# Interface mutations in an antibody Fv directed at a bacterial dehydratase

The target was bacterial 3-hydroxydecyl-(acyl carrier protein) dehydratase.

Target sequence: MFSSDEICQLIPHAGAMCLIDFVEKWDKDSILCTTQTHQKQDNPLLSNGILHTSALIEYGAQAMAVHGALIAKESKEKMQKGYLAALRGIDFYQNAEINSVTSPLVIEATRRLASHGNMIYDFLITSEGENLISGRATVVAIFND

Starting Fv, with VH and VL each numbered sequentially: VH: QVQLQESGPGLVKPSETLSLTCTVSGFSVKDDNWHWVRQAPGKGLEWLGVISTSGKTNYNTPFTSRLTISVDTSKNQFSLKLSSVTAADTAVYYCARQFLRALDHWGQGTLVTVSS VL: EIVLTQSPDFQSVTPKEKVTITCRASQSVDFVLHWYQQKPDQSPKLLIKHVSTLLSGIPSRFSGSGSGTDFTLTINSLEAEDAATYYCQQSFSYPLTFGQGTKLEIK

Folding the sequences together gives this model.
């Protein structure tokens, strides 16, 4: 279990743009993160006071980046850069104002492929067991030795 | 290592309450979601319910009025109570741990027979 | 409730042959589908999580594929020890459900 400060050290995001509160569980293939930052008034993804379901794609991307960074750290590498390169098969299960969701978000991602810093993940985000968004994403990460 | 062990009476009379305990070793029961699954003799697997880390439960629809799943953190255990049992509740009962939505560790199972 | 229908219910197979077991969901379960093996008088054992991820210690002859509503478990060169009942299971939405099982016997 990792705290927000530890998570923000792993990925190239800081302050309010570091969206993940905890890494609850992970292994070489998958990660589970939780957060309540969707409820914060200083959330940088708000648009006219609304956090749209599409903003959860960034939540997914950060969980994937954290997963990649954790694997790299076990190999004594550090992530220098990371970005979301592609999205595929995005399904929205609710059209809701996500900032009004009172329970924590649960972000799950499973890595399907890793080659030369290109990683493909499937992801699913829920709150209290209700599905919010799922999809497939390609994350590109550059590591140092 | 995570280990799960079911315990409880193997014989329960009709109309009474079936009560089972799963003892968790090598891990803290408060840290995971915990499931009960049963299997009637010669039949398939039937999901009964889950208790989450927050203490919230979800039960399979046929059992919502009869089933209670609870956690005892002081004993590192979780339990099942199924009230008003009939012969149809005769089954092997398994406890299981959820990891990343899959049931990755299972107890050995305990047969409970409902009979006069 | 999401119903999982496996095919076939039963299959008798010659060793070294390829075996394919299918699981069809009544509605999409996305990638949240798992496969279990249960040998006689034993607890179920998780083989594959999230469609295609093999658990540690599972032989590479096992593989999984599919998405949405149609999923496949494949055993590429069947071994005698693979005689068991195989279950698919979805964790996409409550209640969690299992397929009815596929019993596999070796000739």

All structures and effects were computed, not measured, with each outcome resting on a score for the predicted interface.

## The CDR3 loops and their neighbours

The first variant combined VH R101H with VL F92R. In the starting Fv, which served as the parent sequence, VH R101 formed a salt bridge with target E108, and VL F92 lay against target Y93, L124 and N131. The pair was predicted to diminish binding greatly. No reliable complex emerged, so the cause could have been loss of the ion pair, the aromatic packing or both.

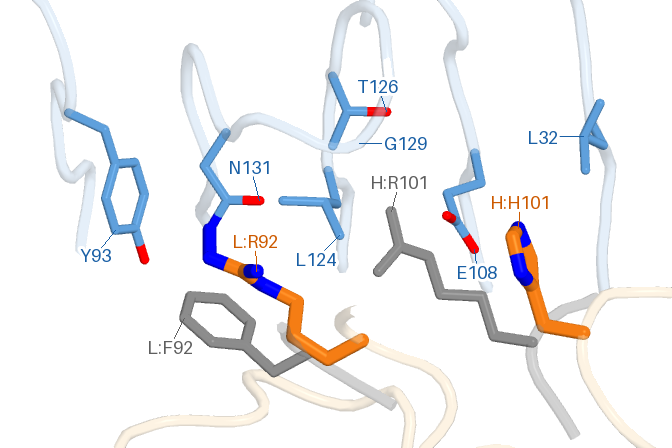
VL F92R and VH R101H near target Y93, E108, L124 and N131, with old side chains gray, new ones orange and target residues blue. Dashes in these pictures mark polar contacts in a single prediction; some don't hold up in repeat predictions, and the text doesn't count them.

VH D32W, which removed a salt bridge to target K25, was next paired with VL F92Y, which added a hydroxyl to the ring beside target L124. This variant was far inferior by the score, and its placement was uncertain. Keeping an aromatic ring was thus insufficient here, although the bulky, uncharged tryptophan may have been responsible.

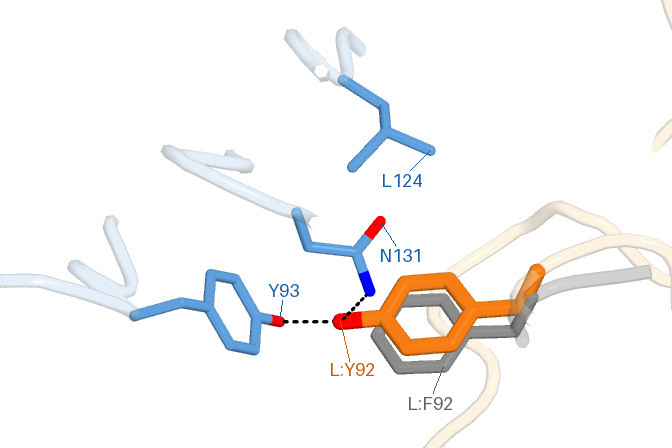
VL F92Y beside target Y93, L124 and N131.

VH L100V shortened a side chain resting on target S30, I31 and L32, while VL F92R again removed the phenyl ring. Together they were expected to hurt badly. The binding geometry was unresolved, but both mutations plausibly reduced hydrophobic contact.

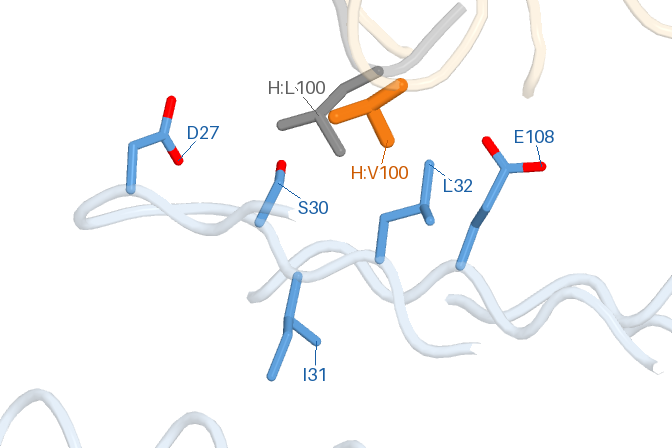
VH L100V with target D27, S30, I31, L32 and E108.

VL S52Y replaced a serine hydrogen-bonded to target R112, and VL F92Q put a polar amide where the ring had met target L124. Predicted binding fell steeply. Without a dependable structure, crowding by the tyrosine could not be distinguished from lost packing.

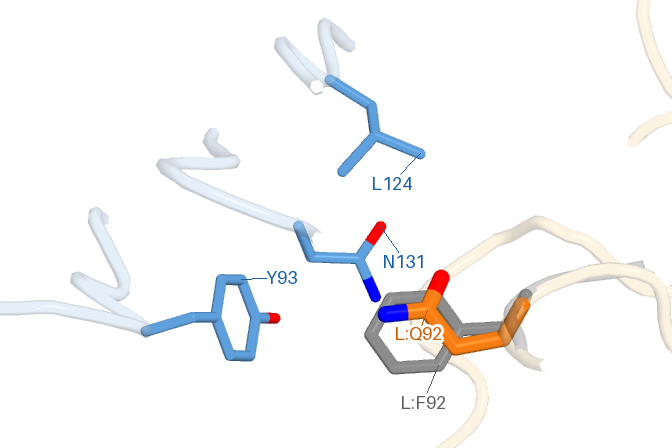
VL F92Q, superimposed on the parent pose, near target Y93, L124 and N131.

VL F92R was then combined with VL D30S. The aspartate had hydrogen-bonded to target Y93 and S134 while lying near the like charge of target D91. The combination was predicted to be very harmful, and it gave no trustworthy contacts from which to explain the loss.

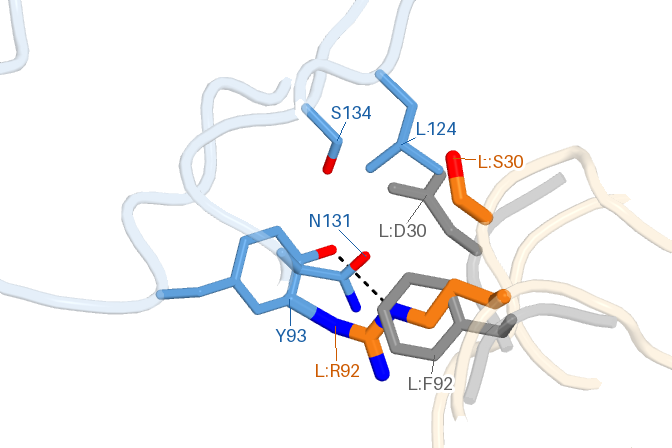
VL F92R and VL D30S with target Y93, L124, N131 and S134.

## CDR-L2 and the charged VH contacts

VH R101E reversed the charge facing target E108. It was accompanied by VL H50S, at a histidine that packed against and hydrogen-bonded to target T110 and made a backbone hydrogen bond to target R112. By the score, the variant was far inferior to the parent sequence. It could not be placed reliably, though repulsion between the two glutamates was a likely contributor.

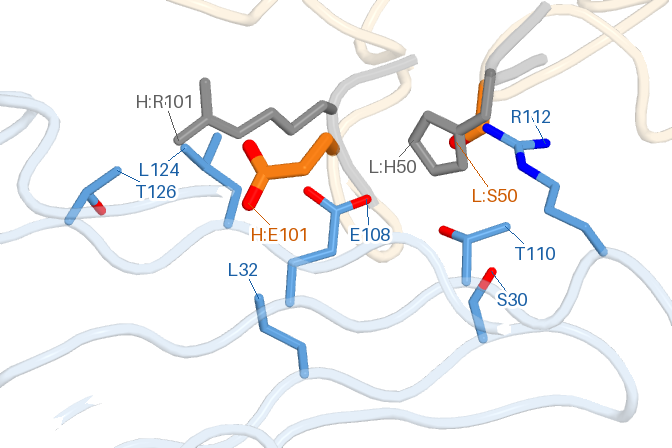
VH R101E and VL H50S near target E108, T110 and R112.

VL H50S appeared again with VH D31W, at a residue linked to target K25 by a backbone hydrogen bond. These mutations were predicted to diminish binding. The tryptophan only grazed K25, and the serine kept the backbone bond to target R112 but lost target T110. These losses apparently outweighed new packing between VH R101 and target L124, and the starting Fv remained the parent sequence.

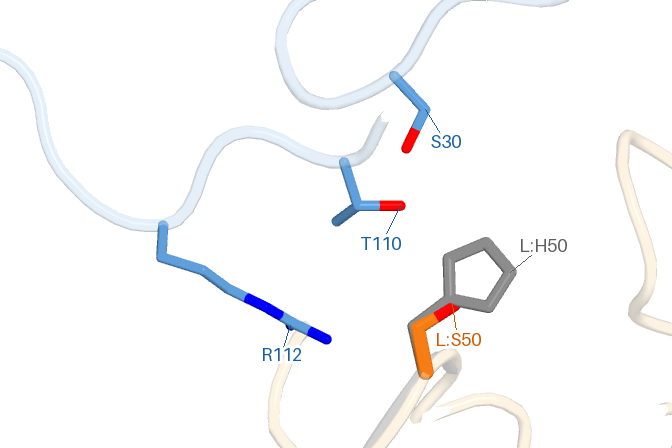
VL H50S with target S30, T110 and R112.

## The edges of the interface

VL L55Q and VL S93N altered two residues that had no consistent contact with the target. The pair was expected to help and was carried forward. VL Q55 still made no stable contact, whereas VL N93 gained a hydrogen bond to target N131. The longer reach of asparagine offered the simplest explanation, although neither mutation was tested alone.

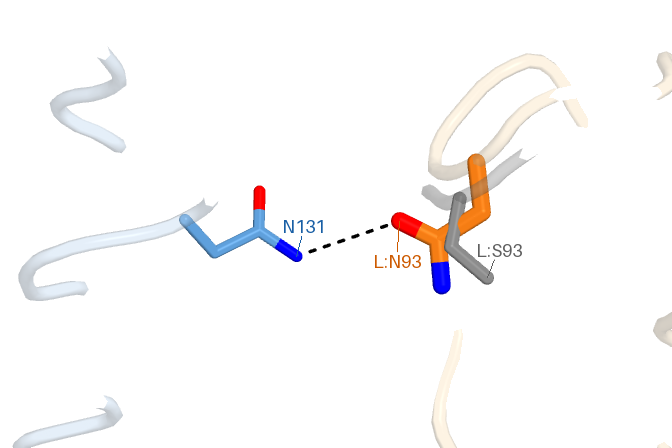
VL S93N beside target N131.

On this new parent sequence, VH Q98E changed a residue with no persistent partner, and VL D30S replaced an aspartate that now bonded only to target S134. The variant was superior by the score, and both mutations were retained. VH E98 made only marginal contact with target K25, as did VL S30 with target S134, so direct contacts did not explain the gain. Moving negative charge toward the lysine and away from target D91 may have helped. The result also cast suspicion on VL F92R in its earlier pairing with VL D30S.

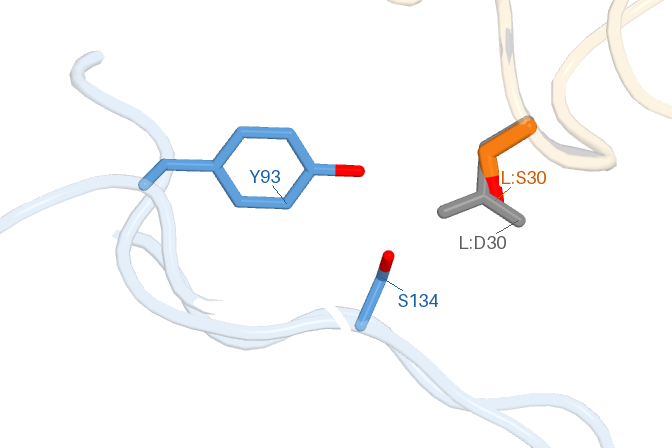
VL D30S near target Y93 and S134.

## The aromatic contacts along the target strands

VH F99Y modified a ring lying on target K25 and D27, while VL F92R replaced the ring on target Y93, L124 and N131. A large drop in binding was predicted. VH Y99 kept its packing and added a hydrogen bond to the backbone of target W26. VL R92, however, engaged only target N131, whose bond to VL N93 disappeared. The new polar contacts seemed a poor exchange for hydrophobic packing.

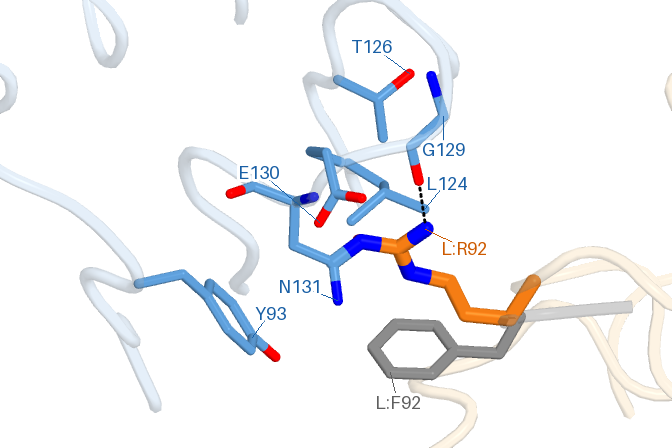
VL F92R among target Y93, L124, T126 and N131.

VL S52Y and VL F92T changed the serine bonded to target R112 and the same phenylalanine. They were expected to hurt severely. The tyrosine packed against R112 without the hydrogen bond, and the threonine merely brushed target L124, G129 and N131. VL N93 switched its bond to the G129 backbone, and VH R101 gained one to target T126. Threonine was probably too small to cover the vacated surface.

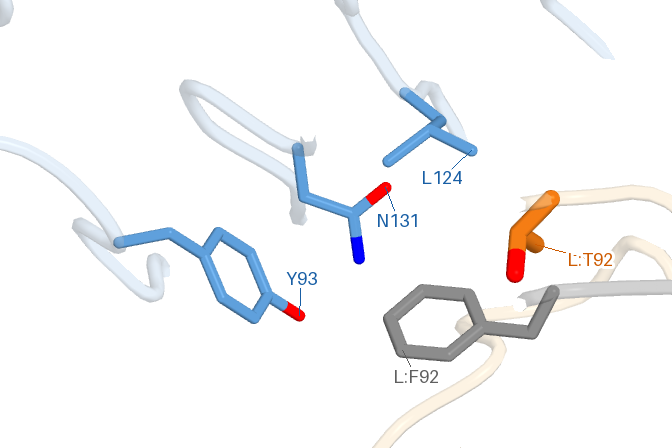
VL F92T with target Y93, L124 and N131.

VL F31W enlarged a ring that covered target T110, D122, F123 and L124, and VL Y94K changed a residue without stable contacts. This variant was predicted to boost binding and became the parent sequence. The tryptophan preserved the packing, extended it to target E108 and hydrogen-bonded to the F123 backbone. Because VL K94 found no regular partner, the broad indole with its NH donor was the likelier source of the gain.

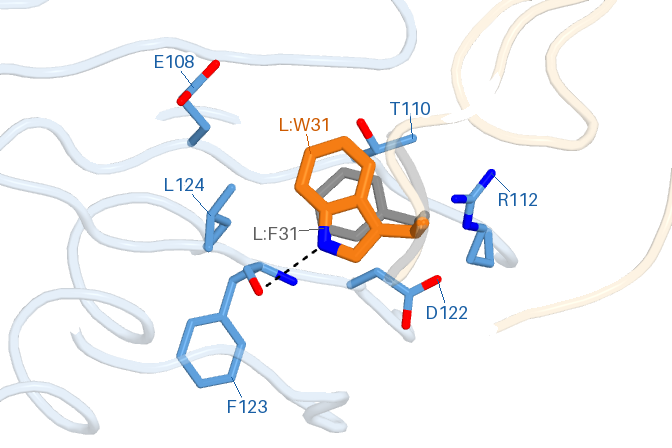
VL F31W near target E108, T110, D122, F123 and L124.

VH D32Q neutralized the salt-bridge partner of target K25, and VL H50L replaced a histidine now hydrogen-bonded to both target S30 and T110. The result was inferior by the score. The glutamine scarcely reached K25, and the leucine retained only the backbone bond to target R112, suggesting that charge at the first site, hydrogen bonding at the second, or both mattered.

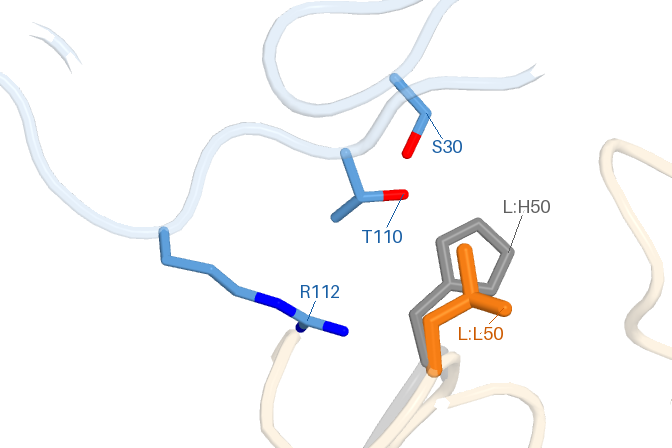
VL H50L beside target S30, T110 and R112.

VL H50S removed the same histidine, while VL F92I substituted an aliphatic side chain for the ring on target Y93, L124 and N131. The mutations were predicted to be harmful. The serine lost target S30 and T110, the isoleucine only skimmed the ring's three partners, and VL W31 lost contact with target E108. The penalty was smaller than in other VL F92 variants, perhaps because isoleucine is hydrophobic or because this parent sequence was more tolerant.

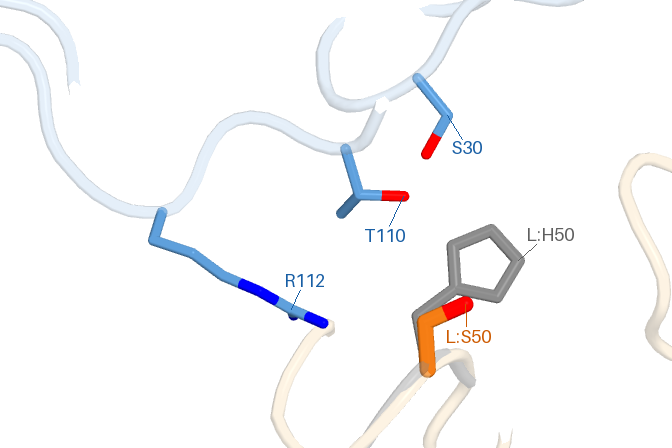
VL H50S near target S30, T110 and R112.

## The interface as a whole

The best design carried VH Q98E and VL D30S, F31W, L55Q, S93N and Y94K. It was far superior to the starting Fv by the score, and its interface was predicted with confidence.

Final sequence: VH: QVQLQESGPGLVKPSETLSLTCTVSGFSVKDDNWHWVRQAPGKGLEWLGVISTSGKTNYNTPFTSRLTISVDTSKNQFSLKLSSVTAADTAVYYCAREFLRALDHWGQGTLVTVSS VL: EIVLTQSPDFQSVTPKEKVTITCRASQSVSWVLHWYQQKPDQSPKLLIKHVSTLQSGIPSRFSGSGSGTDFTLTINSLEAEDAATYYCQQSFNKPLTFGQGTKLEIK

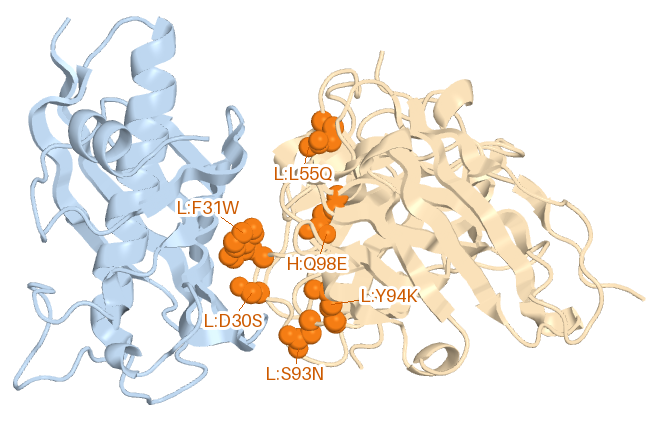
The final complex, with the target pale blue, the Fv pale orange and the mutated side chains as orange spheres.

The predictions favored broad aromatic side chains around target L124: tryptophan at VL 31, which also bonded to the target backbone, and phenylalanine at VL 92. Around these, the preferred design kept complementary charges, pairing VH D32 with target K25, VH K56 with target E128, VH R101 with target E108 and VL K49 with target D27. VH F99 and VH L100 packed against target K25. Hydrogen bonds ran from VL H50 to target S30 and T110, from VL S52 to target R112 and from VL N93 to target N131.

The predictions disfavored every variant that replaced VL F92 or VL H50, or removed the charge that VH D32 or VH R101 presented, although paired mutations left individual contributions uncertain. They favored leaving these contacts intact while enlarging the ring at VL 31 and adjusting polar residues at the edges.